# An antibody against the iron-only hydrogenase system regulator

A phenylalanine lay exposed on a strand of the bacterial iron-only hydrogenase system regulator, a nonpolar landmark beside a helix rich in aspartate and glutamate. An antibody Fv was modelled across this site, and each design that followed was made from, and compared with, the best so far, called the working design. Nothing was measured in the laboratory: structures and effects on binding alike were predictions.

Target sequence: MEQDEMDSRVAVASIIVEEPDSVAELNDILHEYRDHIIGRMGLPYRERDIFIISVAMDGPQSVISAMTGKIGQLAGVSAKTAYSNV

Starting antibody: VH: QVQLVQSGAEVKKPGSSVKVSCKASGYTSNNYRMSWVRQAPGQGLEWIGGILVLHDIINYNAKFQGRVTITVDKSTTTAYMELSSLRSEDTAVYFCARRWYNKEEGWKEVWGQGTTVTVSS VL: DIQMTQSPSSLSASVGDRVTITCKASQSIFFVLAWYQQKPGKAPKFLIYAAKRLQSGVPDRFSGSGSGTDFTLTISSLQPEDFATYFCQQTYSSLRTFGQGTKLEIK

Folding the sequences together gives this model.
């Protein structure tokens, strides 16, 4: 009955970390949003010294956008979100 | 060029609280992490907690959860760490540290001079 | 918690020696590890981040290596000013943790 349930979405945030020391701050942000995180996969890619991270989410689109917005402000970190059609 | 200056030494009784300040000088932005670390006499370094200042995201070491509060006054560029319910084992030097990214130089980190807190009857 | 264990706990060496200090994490931190130098009565000094990248102004006789759980700090030719205590720190997780330190003493 809350607006959040009517706006709730399932999404995957795809995150690339090109500055490895931003991982600590990334993890701080993910911890803040943990109640909306269903699952996480992370792959370090040693040949390019980057991290590739996928985060599955369920929650209001405003919450998902806030998280990805904060992540995108980290040095050397980019994020894009794919939303479920249903 | 960024310098951190901490408040002076404190002598406290068990059960009281202490609030240590850490003021930054030099050009600063809000896009940084401030951390608090302590070192008991003759011991190693212990991370207390930190704040990602731009987003006000705070994390504490679970050992201190419920007793520590970290805050930042952005208008004065001053960070604070308050530790309550002090015990004798809280006797230590308390450091603040600021870490930020510079596109030309990479990651930078500076530390305050330390604040000695002595907890005794 | 990710525990960081340094070896050795202390080390005696002479000026000009090559010195190696190791740091082991209780689980993978990939390569998100920092090294610090601390002299008595002083704040720690940031030396290395991301396991191998030197902080600006750090002499090139310092180097770092490793990934996963096993990391190494090397001083290629020890100088008098290098006698200090060295700490590793993982910054991979939200709870940052330090190794217990390695005291490097003059022989």
């Amino acid at each position: 009955m809350e607006q959040d349930e009517m706006d709730s979405r399932v999404a995957v945030a795809s995150i690339i970390v090109e500055e490895p020391d931003s991982v600590a701050e990334l993890n701080d942000i993910l911890h803040e949003y943990r109640d909306h995180i269903i699952g996480r996969m992370g792959l370090p890619y040693r040949e390019r010294d980057i991290f590739i991270i996928s985060v599955a989410m369920d929650g209001p689109q405003s919450v998902i956008s806030a998280m990805t917005g904060k992540i995108g402000q980290l040095a050397g970190v980019s994020a894009k979100t794919a939303y479920s059609n249903v | 060029q960024v310098q951190l200056v901490q408040s002076g030494a404190e002598v406290k009784k068990p059960g009281s609280s202490v609030k240590v300040s850490c003021k930054a000088s030099g050009y600063t932005s809000n896009n940084y992490r401030m951390s608090w670390v302590r070192q008991a006499p003759g011991q190693g370094l212990e991370w207390i907690g930190g704040i990602l200042v731009l987003h006000d995201i705070i994390n504490y070491n679970a050992k201190f959860q419920g007793r520590v509060t970290i805050t930042v006054d952005k208008s004065t560029t001053t960070a604070y760490m308050e530790l309550s319910s002090l015990r004798s084992e809280d006797t230590a030097v308390y450091f603040c540290a600021r870490r930020w990214y510079n596109k030309e130089e990479g990651w930078k980190e500076v530390w305050g001079q330390g604040t000695t807190v002595t907890v005794s009857s | 918690d990710i525990q960081m264990t340094q070896s050795p706990s202390s080390l005696s060496a002479s000026v000009g020696d090559r010195v190696t200090i190791t740091c082991k994490a209780s689980q993978s931190i990939f390569f998100v590890l920092a090294w610090y130098q601390q002299k008595p009565g002083k704040a720690p000094k940031f030396l290395i981040y991301a396991a191998k990248r030197l902080q600006s102004g750090v002499p090139d006789r310092f180097s770092g290596s490793g990934s996963g759980t096993d990391f190494t700090l090397t001083i290629s030719s020890l100088q008098p000013e290098d006698f200090a205590t060295y700490f590793c720190q993982q910054t991979y997780s939200s709870l940052r943790t330090f190794g217990q330190g390695t005291k490097l003493e003059i022989k």

Antibody residues are marked HC (heavy chain) or LC (light chain) and numbered sequentially along each chain. Residues without a prefix belong to the target.

## The F51 patch and the acidic helix

The first design, LC F30M in CDR-L1, left predicted affinity about the same. The phenylalanine had rested against P44 and F51, and methionine covered both while also reaching G42. A flexible nonpolar chain apparently served as well as a ring. The starting antibody remained the working design.

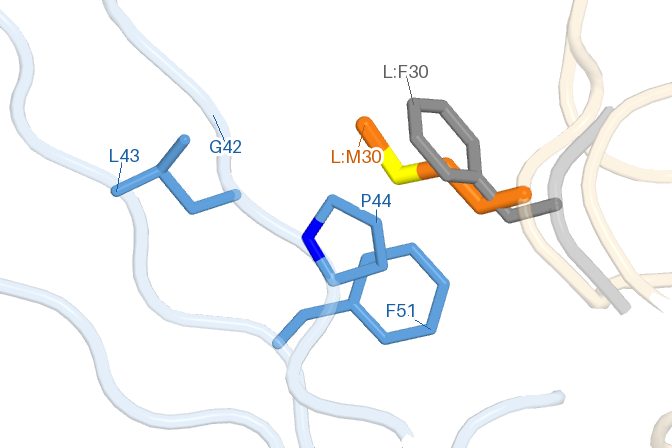
LC F30M is shown with the old side chain in gray, the new one in orange and target residues G42, L43, P44 and F51 in blue. In every panel, a dashed line is a polar contact in that particular model; some don't hold up in repeat predictions, and the text doesn't count them.

HC R33Y, in CDR-H1, came out level in the prediction and was not kept. A salt bridge to E25 gave way to tyrosine packing against that residue, and LC S94 gained a hydrogen bond to the D28 backbone. These contacts may have offset the lost charge pair.

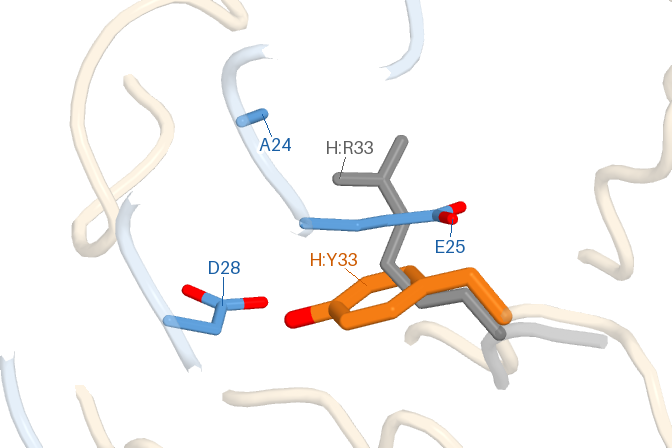
HC R33Y is shown with A24, E25 and D28.

With LC F30Y, predicted affinity hardly moved, and the working design stood. Tyrosine met P44 and F51 as phenylalanine had, suggesting room for a hydroxyl. Elsewhere contacts were traded: HC N31, for example, gained a hydrogen bond to the Q73 backbone while HC H55 lost its own to Q73.

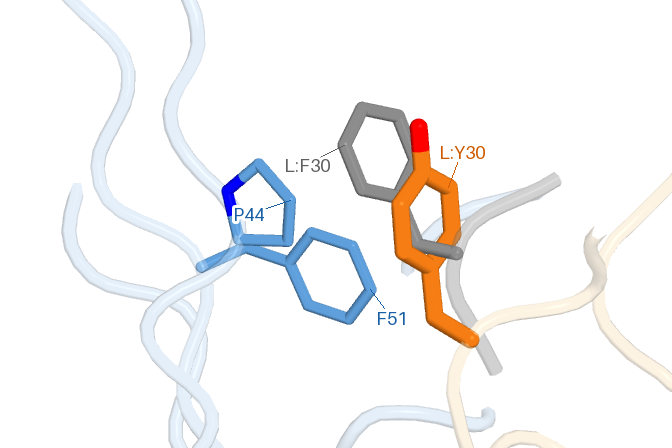
LC F30Y is shown beside P44 and F51.

## CDR-H2 and the light chain near D21

HC L52V and HC H55E in CDR-H2, made together with LC T91W in CDR-L3, came out behind in the prediction and were dropped. The shorter valine kept E25 but lost I29. Glutamate stayed against K70 but gave up histidine's packing and hydrogen bond with Q73. Tryptophan lay against D21, where threonine had only grazed A24, and the salt bridge from LC R96 to D28 disappeared. Thinner CDR-H2 contact was a plausible cause, though no change was isolated.

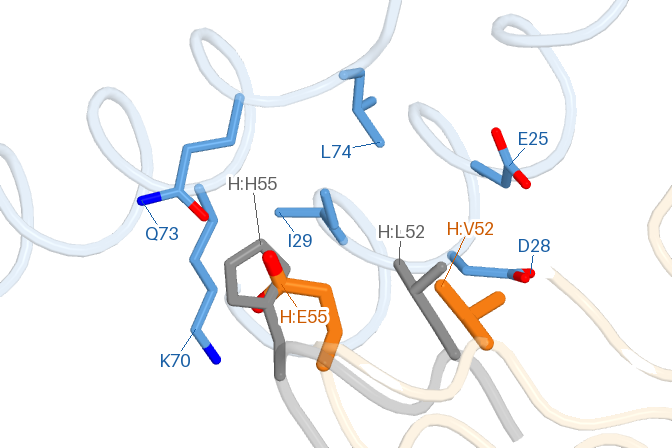
HC H55E and HC L52V are shown with E25, D28, I29, K70, Q73 and L74.

The combination of HC I57H, LC A50Y and LC R96I gave far lower predicted affinity and was discarded. Previously, HC I57 had lain along D28, I29 and E32, the LC A50 backbone had hydrogen-bonded to D21, and LC R96 had paired with D28. The variant could not be placed reliably on the target, so its contacts, and the change responsible, remained unknown.

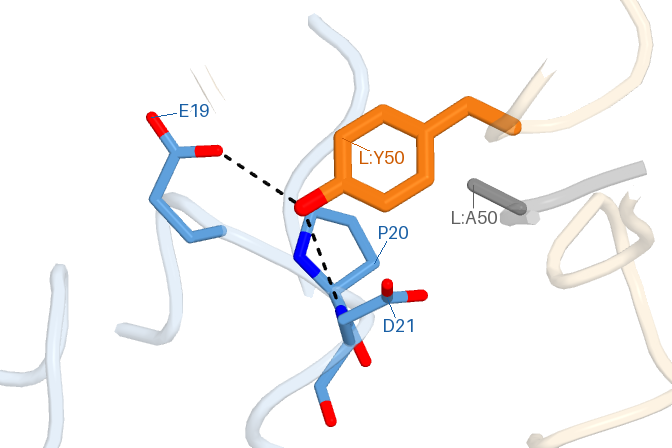
LC A50Y is shown with E19, P20 and D21.

LC V32K, in CDR-L1, fell far behind in the prediction, and valine stayed. It had packed against F51, whereas the lysine variant yielded no dependable binding geometry. A long, charged side chain may have been hard to accommodate beside that ring, even with acidic residues nearby.

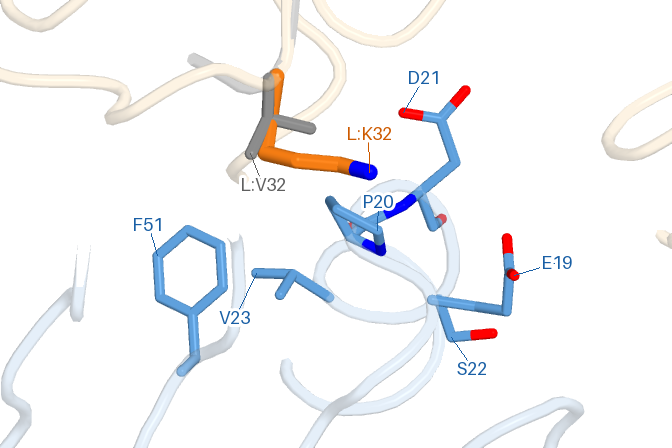
LC V32K, laid onto the earlier design's pose, is shown with E19, P20, D21, S22, V23 and F51.

## The light-chain loops L3 and L1

LC S94Y, in CDR-L3, made no clear difference to predicted affinity and was not adopted. Serine had only brushed N27, D28 and H31, while tyrosine settled against H31. Losses elsewhere, including the hydrogen bond from HC Y101 to E19, may have cancelled that gain.

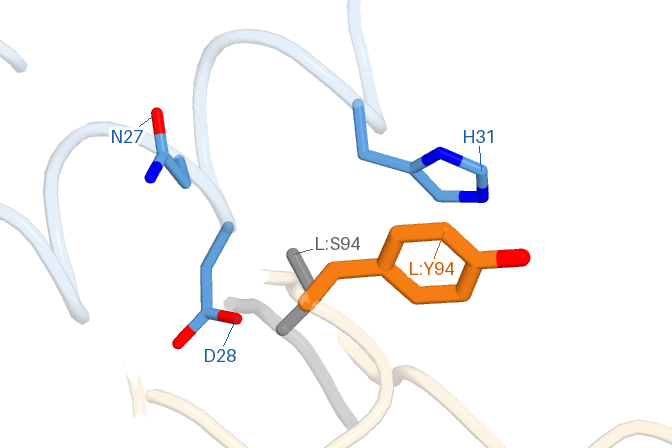
LC S94Y is shown near N27, D28 and H31.

Changing CDR-L1 by LC F31I gave far higher predicted affinity, and this became the working design. Phenylalanine had touched P20, R46, D49 and F51; isoleucine retained only P20 and D49. However, neighbouring LC F30 now reached Y45, HC N31 hydrogen-bonded to the Q73 backbone, and HC R33 replaced LC R96 as the salt-bridge partner of D28. LC Y92 let go of V23 and N27. The smaller, branched side chain perhaps let the whole interface settle more comfortably, since its own contacts did not explain the gain.

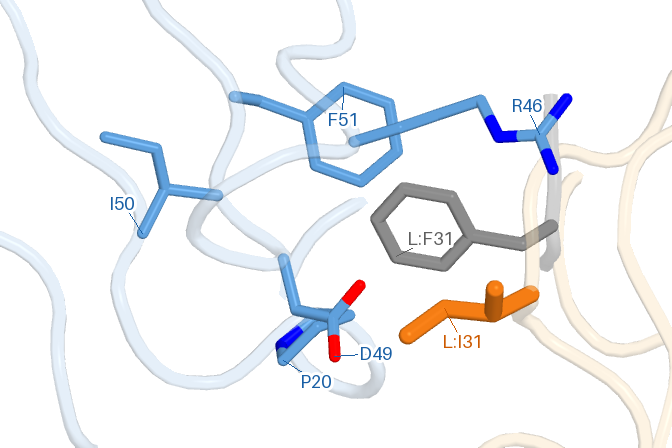
LC F31I is shown among P20, R46, D49, I50 and F51.

LC I29V, in the same loop, drew level with the working design in the prediction and was set aside. Neither side chain engaged the target consistently, and the loss of contact between LC V32 and V23 carried no evident cost.

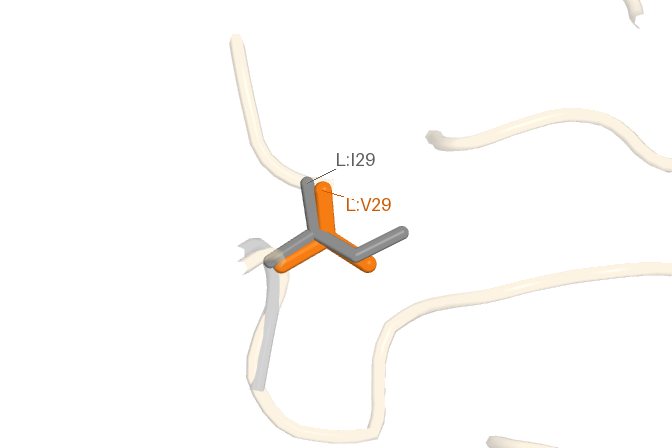
LC I29V is shown with no target residue close enough to be drawn.

For LC F30D, predicted affinity was lower, so phenylalanine was retained. The ring had by then spanned P44, Y45, R46, D49 and F51. Aspartate formed a salt bridge with R46 but lost Y45 and D49. Since methionine and tyrosine had been tolerated earlier, the position seemed to need a broad, largely nonpolar surface, for which a charge pair was a poor substitute.

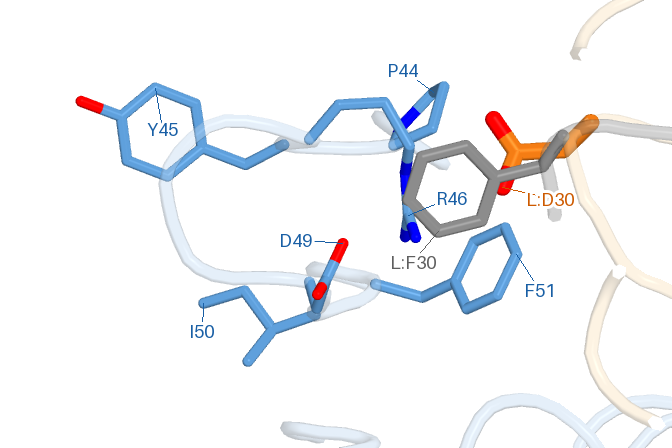
LC F30D is shown with P44, Y45, R46, D49, I50 and F51.

## The helix bearing K70 and Q73

HC L54I, in CDR-H2, came out ahead in the prediction and was carried forward. Both isomers packed against Q73, but adjacent HC H55 now also lay against Q73 and hydrogen-bonded to the K70 backbone. LC Y92 regained V23, while the losses included the salt bridge from HC R33 to D28. Branching closer to the backbone may have helped position the histidine.

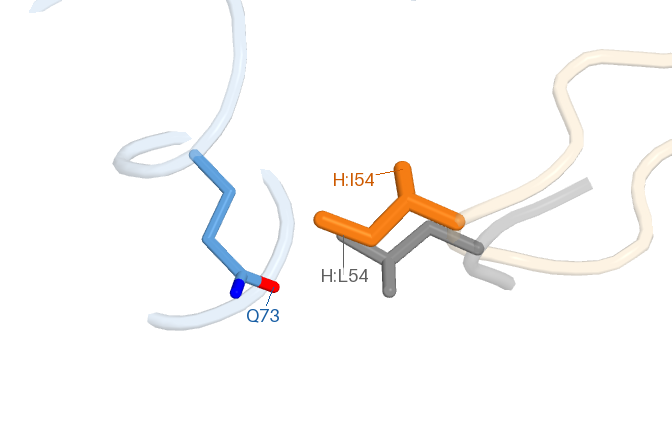
HC L54I is shown beside Q73.

At the next position, HC H55Q lowered predicted affinity sharply and was rejected. Glutamine preserved both the packing on K70 and the hydrogen bond to its backbone, but no longer lay against Q73. The earlier glutamate had also lost Q73, suggesting that the flat imidazole ring offered a fit that flexible polar chains did not.

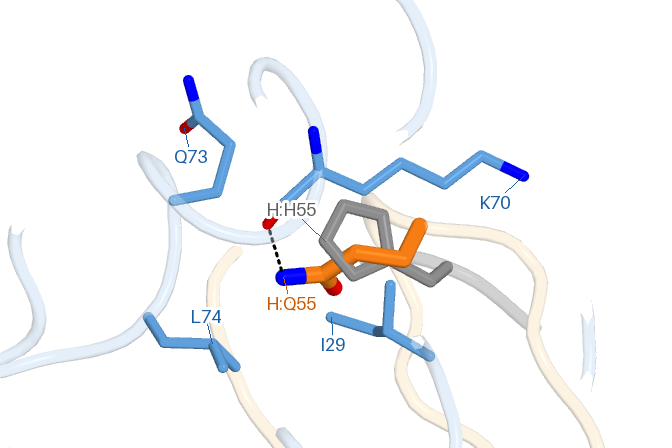
HC H55Q is shown with I29, K70, Q73 and L74.

## The helical face from D21 to D28

A design joining HC R33Y with LC T91F and LC S93F came out far behind in the prediction, leaving the working design unchanged. Tyrosine still touched E25, but that glutamate lost its salt bridges to both HC R33 and LC R96. LC F91 packed against D21 in place of threonine's hydrogen bond, while LC F93, like serine, merely skimmed A24. Depriving carboxylates of polar partners was a possible cause. HC R33Y alone had been neutral in the starting antibody, which cast suspicion on the light-chain changes without settling the matter.

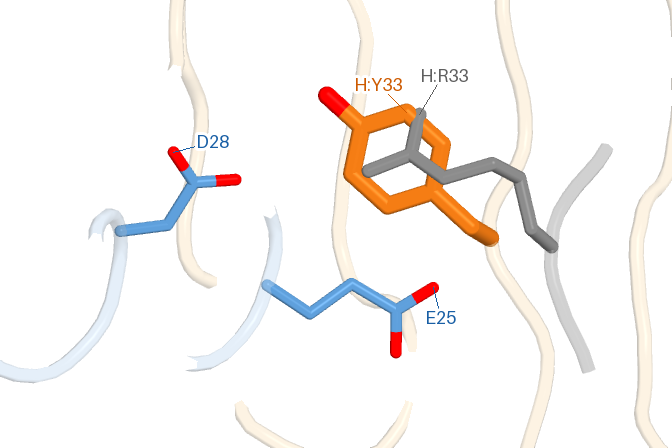
HC R33Y is shown with E25 and D28.

Predicted affinity after LC S94E was far lower, and serine stayed. In the working design its hydroxyl could serve as a donor, and the residue hydrogen-bonded to D28 and the A24 backbone. Glutamate reached H31 but lost those bonds and brought a negative charge close to D28; LC T91 also lost its bond to D21. Because bulky tyrosine had been tolerated earlier, repulsion was a likelier explanation than size.

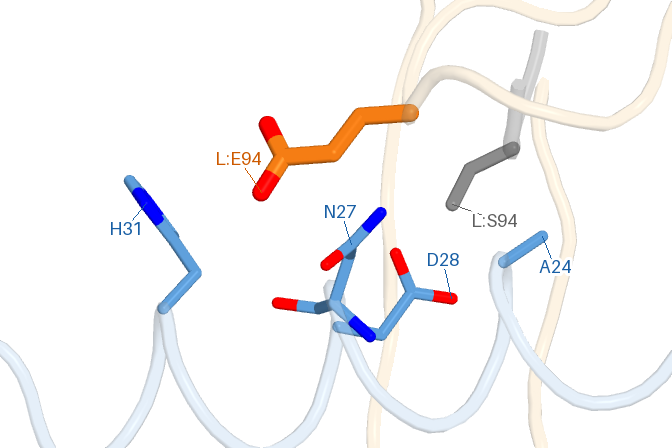
LC S94E is shown with A24, N27, D28 and H31.

Together, HC L52F, LC R53Y and LC R96Y came out ahead in the prediction, and all were kept. Phenylalanine extended leucine's contact with E25 to include A24. LC Y53, in CDR-L2, gave up a salt bridge to E19 and only grazed D49, while LC Y96 gave up one to E25 and made no lasting contact. HC R33 lost its bridge to E25 as well, but HC H55 gained hydrogen bonds to E25 and Q73 in place of its packing on Q73. Broader packing and new hydrogen bonds may have outweighed the charge pairs, although no single change could be credited.

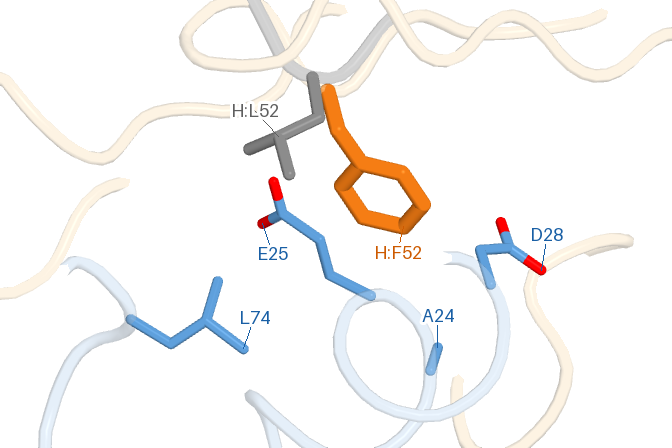
HC L52F is shown with A24, E25, D28 and L74.

## The interface as a whole

That design was the best overall. It carried HC L52F, HC L54I, LC F31I, LC R53Y and LC R96Y, with a confidently modelled interface and far higher predicted affinity than the start.

Final antibody: VH: QVQLVQSGAEVKKPGSSVKVSCKASGYTSNNYRMSWVRQAPGQGLEWIGGIFVIHDIINYNAKFQGRVTITVDKSTTTAYMELSSLRSEDTAVYFCARRWYNKEEGWKEVWGQGTTVTVSS VL: DIQMTQSPSSLSASVGDRVTITCKASQSIFIVLAWYQQKPGKAPKFLIYAAKYLQSGVPDRFSGSGSGTDFTLTISSLQPEDFATYFCQQTYSSLYTFGQGTKLEIK

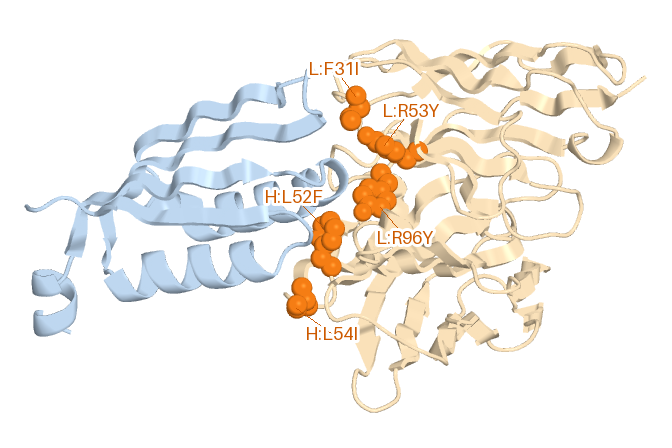
The final complex is shown with the target in pale blue, the antibody in pale orange and the side chains that differ from the start as orange spheres.

Around P20, P44 and F51, the predictions favored a large, mostly nonpolar side chain at LC 30, followed by compact isoleucine at LC 31 and valine at LC 32. Against K70 and Q73, they favored isoleucine at HC 54 and histidine at HC 55, with phenylalanine at HC 52 over A24 and E25 supported only as part of a combination. The acidic residues kept polar partners: HC R99 and LC T91 at D21, LC S94 at D28, LC K52 at D49, and HC Y101 and HC W107 at E19, though among these only LC 91 and LC 94 were varied.

Several starting salt bridges proved dispensable in the model, so shape and hydrogen bonding appeared to matter more than matching every charge. The predictions argued against aspartate at LC 30, lysine at LC 32, glutamine at HC 55 and a negative charge at LC 94 beside D28, and more tentatively against a bulky aromatic ring at LC 91.